# Nanobody replacements against an Actinomycetes AAA family ATPase

Target, an AAA family ATPase from Actinomycetes: MRAVVITGAPGVGKTRLGHQLVTRYGMPAAAMDCDPIVHPWNGGEEVYDLMASTVRAALPVYREWGARVVIVTGVVLAGRAYERFQKVFEELGAEAVYYGLRADPEALAARIESDAGGRLFVEGRLAERHLDAEVPDVPGVRLVDTTRLTLMEVADAVAALERADLGPTVTGG

Starting nanobody, numbered sequentially along its chain: QVQLQESGGGLVQPGGSLRLSCAASGSVSSIVNEGWYRQPPGKQREWVATIKKDGTTFYADSVKGRFAISRDNAKNTVYLQMNDLKPEDTAVYYCNAATLTSESWGQGTQVTVSS

In silico complex, binder last:
Amino acid sequence: MRAVVITGAPGVGKTRLGHQLVTRYGMPAAAMDCDPIVHPWNGGEEVYDLMASTVRAALPVYREWGARVVIVTGVVLAGRAYERFQKVFEELGAEAVYYGLRADPEALAARIESDAGGRLFVEGRLAERHLDAEVPDVPGVRLVDTTRLTLMEVADAVAALERADLGPTVTGG
Amino acid sequence: QVQLQESGGGLVQPGGSLRLSCAASGSVSSIVNEGWYRQPPGKQREWVATIKKDGTTFYADSVKGRFAISRDNAKNTVYLQMNDLKPEDTAVYYCNAATLTSESWGQGTQVTVSS
């Protein structure tokens, strides 16, 4: 089973991106968003432990359902969070791939301001865990520049990279 | 631990048929789904078919109507019946079995479709 982790800059719609991608694999695929379901009272490093534990508990459910690809969004790879996710995927025998969505600071600011009164603003959501995609210290994280891309164009870019790994069953936009 | 062994590959003419077998041993009661992948020459491994524990089957679009996956629970063996074979079906075929917390792969069996 392939775990496709998508993290990074807010305002791109990573949950909607996951929904757009699941239909493009040509094999059983599912998406999960950790963001709405992982809210510990203390916020610190325990957020990352709870996120990793949630993914650890959920992936077997998707595997039993028959998923060959699970897209994981609403996670942060800041600090030691990357190591926690790697351990989960290794213990479950899942092949992980990581996508870091980035955008130029002015594009991020414009997206946040244009969403005035929206979800990003209401959540106080220049919060550090969503504003800057922290790239793990290890090689292999795939950066996707979203500065000038719509959600569908981001989906097309990720799908093209996935097709390079998985072959022509993955369709482009 | 689950161990898998494929068999049944070979050389066949276009339009022909082959049946692949995948015998499972070890912790076979832990298996929740099984499937077949293939790797064409010089290309990435691609998914072909899945059979779930409840008997539900899924197929890649490229093989629908030509291939059938099945399982014999008494023999702990999964089959891939391949009909109307085409040159593009030439690949090493791998079986796969998943438990809730792990996956196992066979060593692969070569299928060559050549006129």

Every structure and every effect on binding described here is a computer prediction, not a measurement.

## L100R

The L100R mutant, altered in CDR3, is a better predicted binder than the starting nanobody. Leu100 lies against Pro60 and Glu64 of a target helix, and its backbone hydrogen-bonds to the target's Arg63. Arginine keeps that bond and the Pro60 contact while forming a salt bridge with Glu64. The gain probably comes from giving this acidic residue a positive partner on a side chain long enough to still cover the proline. This mutant becomes the current lead.

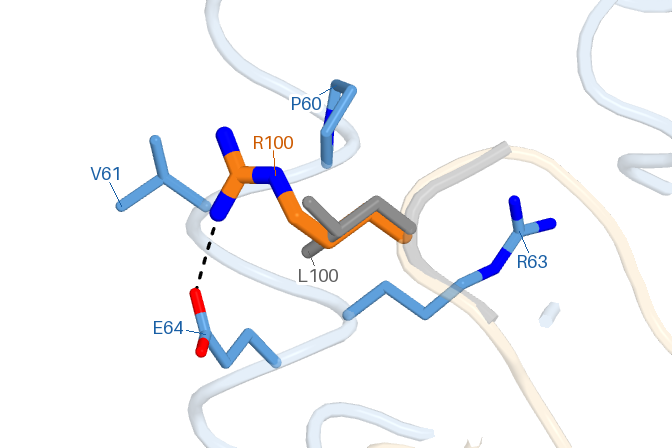
L100R near target residues Pro60, Val61, Arg63 and Glu64, with the old side chain in gray, the new one in orange and the target's residues in blue. These views use one predicted model apiece and draw its polar contacts as dashes; only those that persist from model to model count as bonds in the text.

## V32N/N33D/S102A

With V32N/N33D/S102A, predicted affinity decreases sharply. In the current lead's CDR1, Val32 rests against the target's Glu64 and Asn33 hydrogen-bonds to the backbone of Arg63, while Ser102 in CDR3 only grazes the target. The mutant cannot be placed reliably, so it has no new contacts to interpret. The CDR1 replacements are the likelier culprits, but this combination does not separate them.

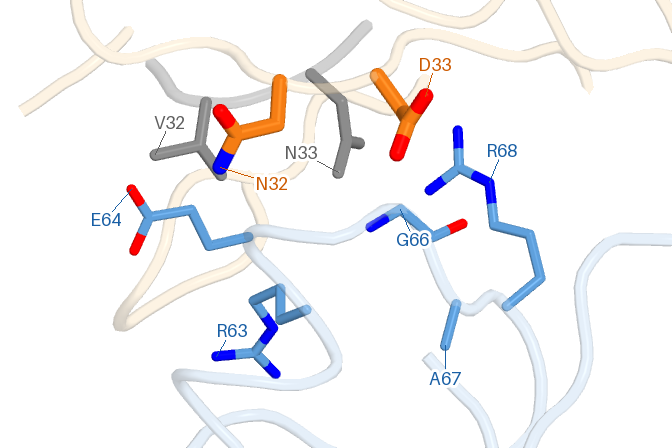
N33D and V32N with target residues Arg63, Glu64, Gly66, Ala67 and Arg68.

## R100D

R100D is expected to hurt badly. It puts a short, acidic side chain where the binder's Arg100 pairs with the target's Glu64, and no dependable model of the complex emerges. Repulsion between the carboxylates, along with a shorter reach toward Pro60, is a plausible cause.

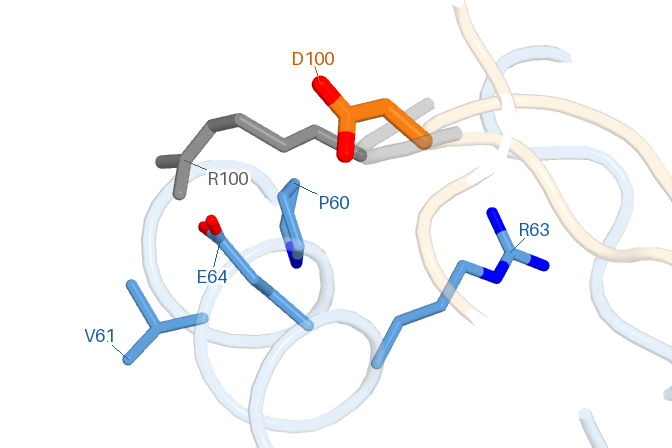
R100D beside the target's Pro60, Val61, Arg63 and Glu64.

## F58W

F58W, in CDR2, is predicted to stabilize the complex. Phe58 touches only Pro28 in a target loop, whereas tryptophan also reaches the target's Trp65 and Gly66. Its larger ring appears to cover surface that phenylalanine leaves open. Farther away, framework residues Gln44 and Glu46 pick up contacts with the target's Leu166 and Thr169, respectively. The current lead now carries L100R/F58W.

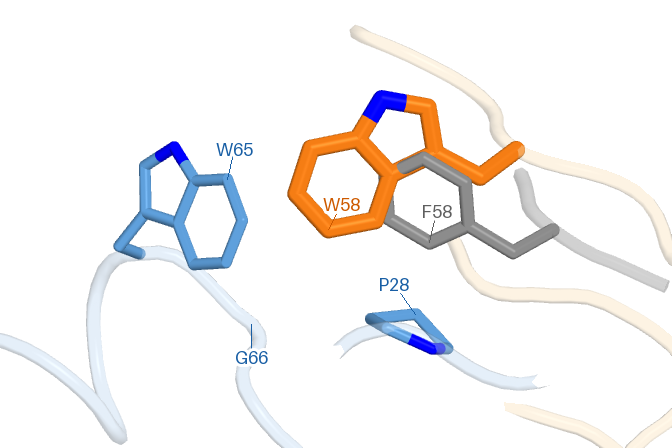
F58W with Pro28, Trp65 and Gly66 of the target.

## W58F/R100L/T101R

W58F/R100L/T101R is far inferior to the current lead by the score. The reversions at 58 and 100 give up the contacts with the target's Trp65 and Gly66 and the salt bridge to Glu64, and the framework lets go of Leu166 and Thr169. In CDR3, Arg101 still touches the target's Leu92 but lacks the backbone hydrogen bond that Thr101 makes to Arg63. Because both earlier gains are undone at once, the effect of T101R itself is unknown.

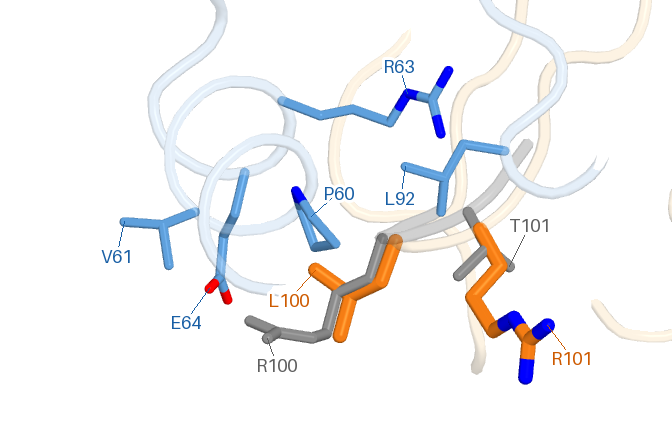
R100L and T101R near the target's Pro60, Val61, Arg63, Glu64 and Leu92.

## V32G/N33I/T101Y

The V32G/N33I/T101Y mutant is a much poorer predicted binder. Gly32 has no side chain to lay against the target's Glu64, and Ile33 trades the hydrogen bond to the Arg63 backbone for a contact with Gly66. Tyr101 meets the target's Pro60, abandoning Leu92 and the backbone bond to Arg63. The framework contacts with Leu166 and Thr169 also go. Both loops seem to lose their hold on the helix, though no single replacement can be blamed.

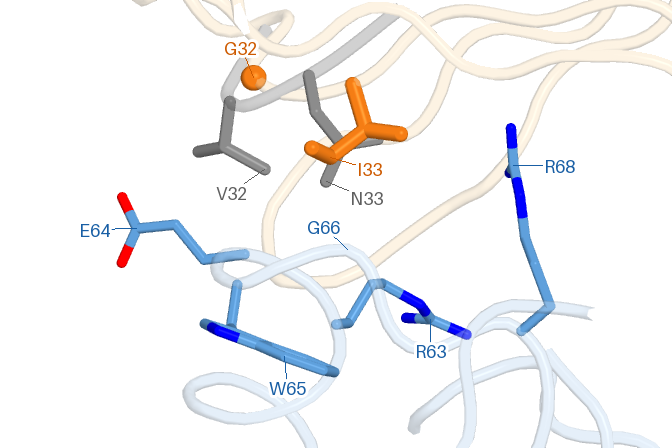
N33I and V32G alongside target residues Arg63, Glu64, Trp65, Gly66 and Arg68.

## N33D

On its own, N33D is predicted to destabilize the complex severely. The binder's Asn33 hydrogen-bonds to the backbone of the target's Arg63, presumably donating to the carbonyl oxygen. Aspartate has nearly the same shape but cannot donate, and it brings a negative charge close to the target's Glu64. The mutant yields no trustworthy binding geometry. This replacement alone could account for the outcome of V32N/N33D/S102A.

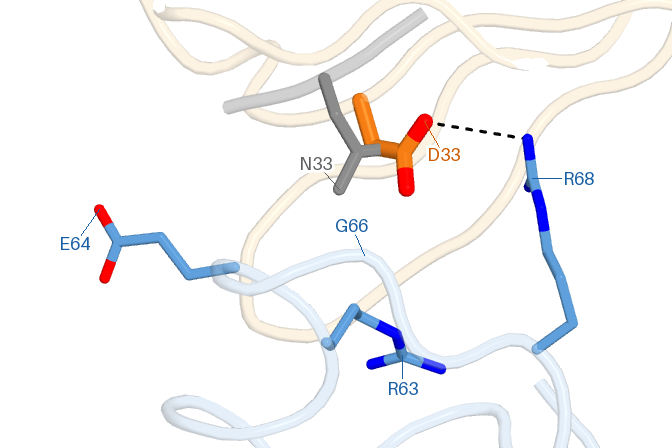
N33D with the target's Arg63, Glu64, Gly66 and Arg68.

## N33G

Predicted affinity also decreases steeply with N33G. Glycine makes no lasting contact with the target, so the bond to the Arg63 backbone disappears, and the binder's Thr101 loses its own backbone bond to Arg63. Since glycine adds neither charge nor bulk, the result suggests that the asparagine amide makes a real contribution, although extra flexibility in CDR1 may matter too.

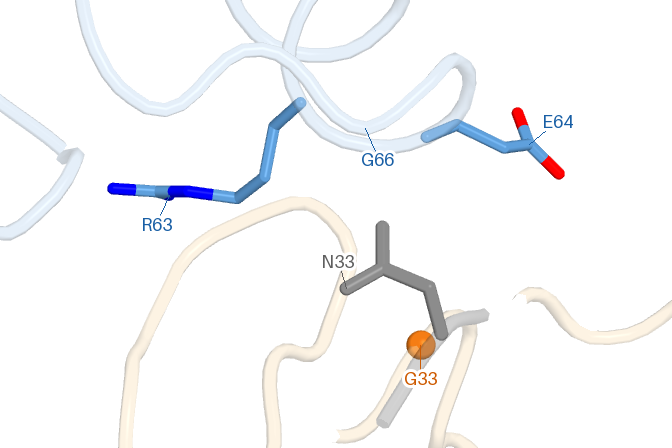
N33G next to target residues Arg63, Glu64 and Gly66.

## D54S/W58F/R100L

D54S/W58F/R100L is expected to hurt considerably. Position 54 in CDR2 has no persistent target contact as either aspartate or serine. Phe58 again falls short of the target's Trp65 and Gly66, Leu100 cannot form the salt bridge with Glu64, and the binder's Thr101 drops its backbone bond to Arg63. The reversions are the most economical explanation, and little can be concluded about D54S.

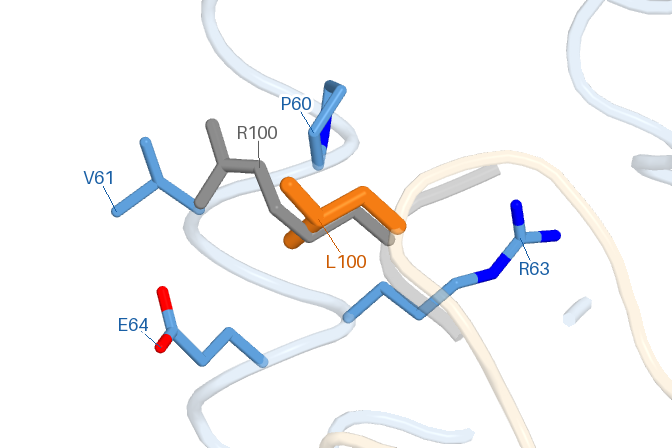
R100L with Pro60, Val61, Arg63 and Glu64 of the target.

## A98G

A98G, in CDR3, gives a poorer predicted binder. The methyl group of Ala98 sits against the target's Arg63, and glycine leaves that spot empty. The binder also loses the salt bridge from Glu103 to Arg63 and the hydrogen bond from framework Tyr37 to the target's Arg68. Small as it is, the methyl may help hold Arg63 or the loop in position for these polar interactions.

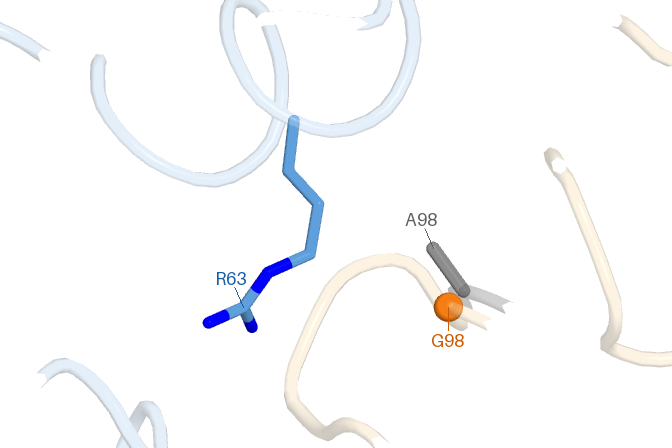
A98G and the target's Arg63.

## E103N

The E103N mutant is inferior by the score. Glu103 in CDR3 forms a salt bridge with the target's Arg63, touches Met1 and hydrogen-bonds to its backbone. Asparagine keeps that hydrogen bond, but it no longer nestles against Met1 and offers Arg63 only a neutral hydrogen bond. A new bond from the binder's Asn33 to the Glu64 backbone does not make up the difference. Losing the charge pair is a likely reason.

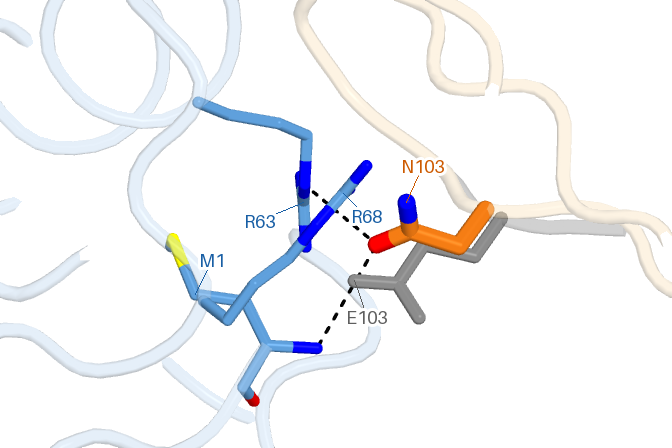
E103N among target residues Met1, Arg63 and Arg68.

## V32I

V32I brings a large decrease in predicted affinity. Isoleucine keeps the contact that Val32 makes with the target's Glu64 and adds one with Arg63, so the contacts do not explain the loss. The extra carbon might crowd a tight spot. Even a conservative replacement that touches more of the target can fare worse in the predictions.

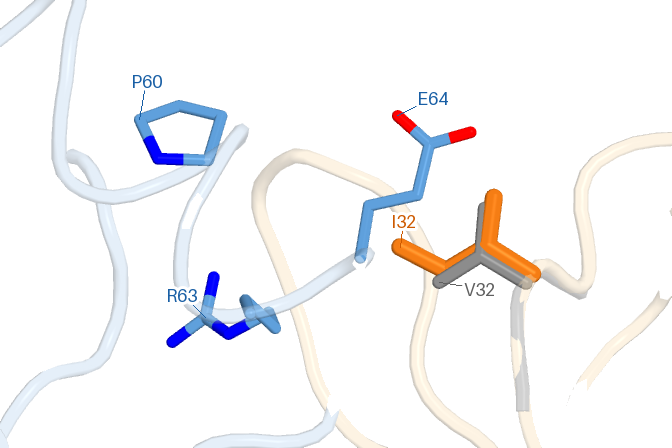
V32I near the target's Pro60, Arg63 and Glu64.

## T101I

T101I leaves predicted affinity essentially unchanged. Like threonine, isoleucine touches the target's Leu92 and preserves the backbone hydrogen bond to Arg63. The hydroxyl of Thr101 therefore looks dispensable, and making the side chain more hydrophobic is not enough to help. The current lead keeps threonine.

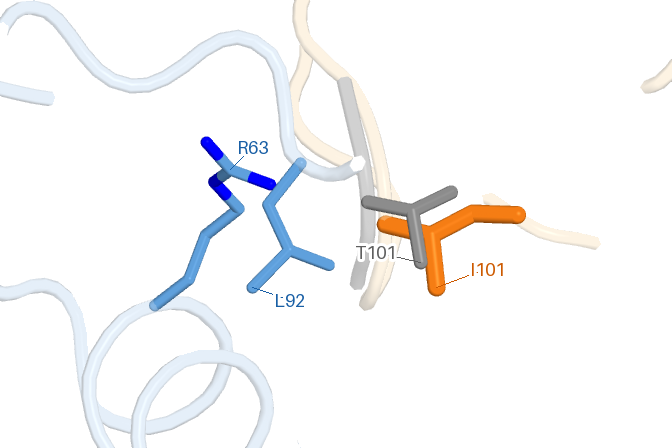
T101I with target residues Arg63 and Leu92.

## R100Y

R100Y is predicted to destabilize the complex. Tyrosine lies against the target's Pro60 and Glu64 and keeps the backbone bond to Arg63, but it meets Glu64 with a hydrogen bond in place of a salt bridge. As with leucine, a neutral side chain can occupy the site, yet apparently cannot match a positive one.

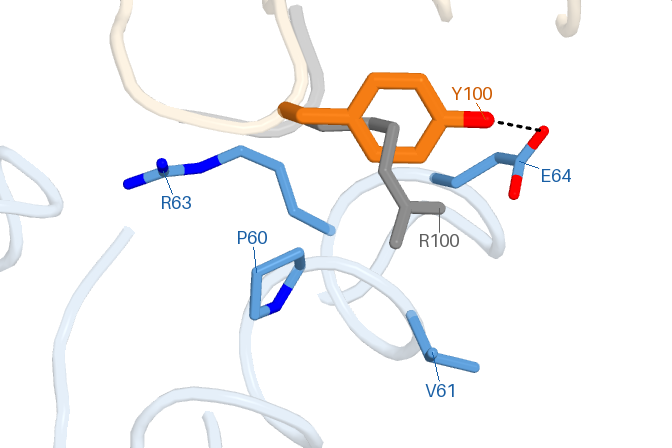
R100Y alongside the target's Pro60, Val61, Arg63 and Glu64.

## N33E

The N33E mutant is a far poorer predicted binder, and its position on the target is too uncertain to read contacts from. Like aspartate, glutamate cannot replace the binder's Asn33 as a donor to the Arg63 backbone. Acids of either length fare badly here, even with the target's positively charged Arg63 and Arg68 nearby.

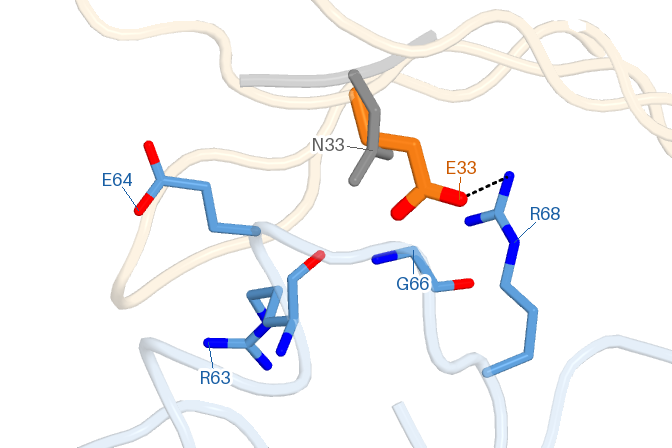
N33E with Arg63, Glu64, Gly66 and Arg68 of the target.

## R100E

R100E is expected to hurt substantially. Glutamate retains the contact with the target's Pro60 and the backbone bond to Arg63, but the salt bridge to Glu64 is gone, as is the backbone bond from the binder's Thr101 to Arg63. Since this acid does reach Pro60, charge seems a better explanation than length for the poor showing of both acids at position 100.

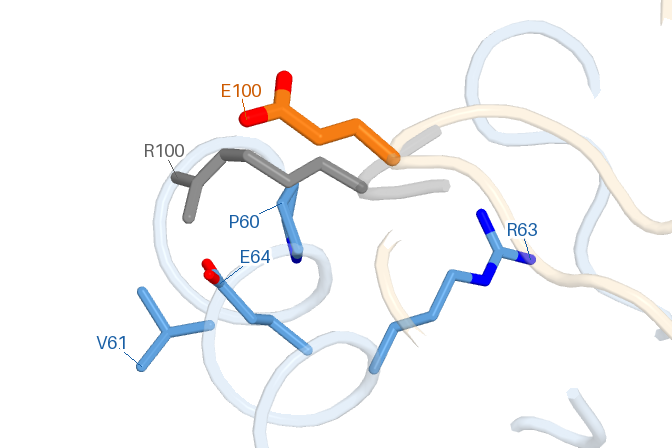
R100E near target residues Pro60, Val61, Arg63 and Glu64.

## T101M/S102R/E103D

With the CDR3 replacements T101M/S102R/E103D, predicted affinity increases. Met101 keeps the contact with the target's Leu92 and the backbone bond to Arg63, and extends to Pro60 as well. Asp103 gives up lying against Met1 but retains the hydrogen bond to its backbone, and it forms salt bridges with both Arg63 and Arg68, where glutamate pairs only with Arg63. Arg102, like serine, merely brushes Arg63 and Leu92. The binder's Asn33 also gains a bond to the Glu64 backbone.

Wider hydrophobic coverage and a better-placed carboxylate are plausible sources of the gain, but none of these replacements is tested alone. All three are carried into the current lead.

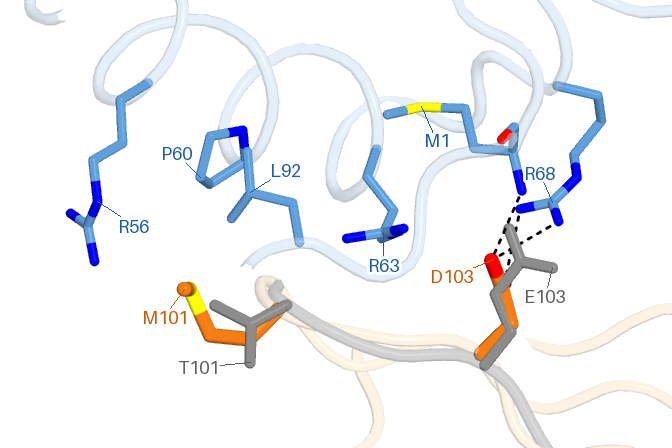
T101M and E103D with the target's Met1, Arg56, Pro60, Arg63, Arg68 and Leu92.

## N33L/M101F/R102L

N33L/M101F/R102L is markedly inferior by the score. Leu33 touches the target's Gly66 and Arg68 but forfeits the hydrogen bonds to the backbones of Arg63 and Glu64. Phe101 keeps Pro60 and the backbone bond to Arg63 while losing Leu92, and position 102 stays peripheral.

Elsewhere, the binder's Thr50 and Asn96 gain hydrogen bonds to Arg68, and its Trp47 reaches Gly26. Against that, the framework loses Leu166 and Thr169, and Arg100 fits less closely against Glu64. Removing Asn33 is a strong suspect given the single mutants at that position, though the other replacements may contribute.

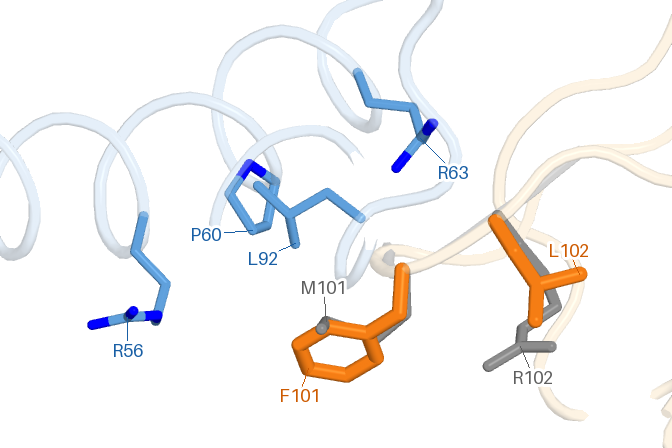
M101F and R102L near target residues Arg56, Pro60, Arg63 and Leu92.

## The best design

The best design carries F58W/L100R/T101M/S102R/E103D. It is a far better predicted binder than the starting nanobody, and its interface is modelled with confidence.

Final sequence: QVQLQESGGGLVQPGGSLRLSCAASGSVSSIVNEGWYRQPPGKQREWVATIKKDGTTWYADSVKGRFAISRDNAKNTVYLQMNDLKPEDTAVYYCNAATRMRDSWGQGTQVTVSS

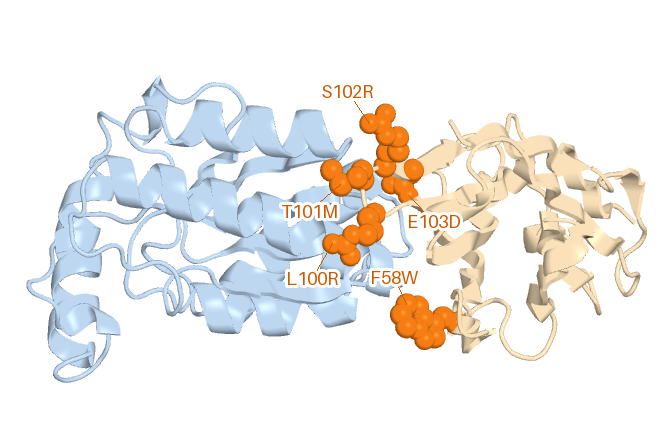
The whole final complex, with the target in pale blue, the binder in pale orange and the side chains that differ from the start as orange spheres.

## What this target wants from a binder

The predictions favor a binder organized around the target helix bearing Pro60, Arg63, Glu64 and Trp65, with charges matched residue by residue. Binder position 100 does best with arginine, which covers Pro60 and pairs with Glu64. Position 103 appears to want an acid facing Arg63, and the aspartate in the best design reaches Arg68 too. Asparagine at 33 supplies hydrogen bonds to the target's backbone, and every mutant lacking it is predicted to bind far more weakly.

The nonpolar contacts look sensitive to size. The predictions favor tryptophan at binder position 58, spanning Pro28, Trp65 and Gly66, along with valine at 32 against Glu64 and alanine at 98 against Arg63. Position 101 tolerates threonine or isoleucine beside Leu92, and methionine, which also reaches Pro60, belongs to the best combination. Arg102 has no demonstrated role. The binder's Tyr37, Gln44, Glu46, Trp47 and Lys52 complete the modelled interface, but their preferences are untested.

The predictions argue most strongly against acids at 33 or 100, glycine at 33 and isoleucine at 32. Neutral residues at 100 or 103 and glycine at 98 also carry a predicted cost. Aromatic residues at 101 deserve caution because they lose the Leu92 contact, although they appear only alongside other replacements.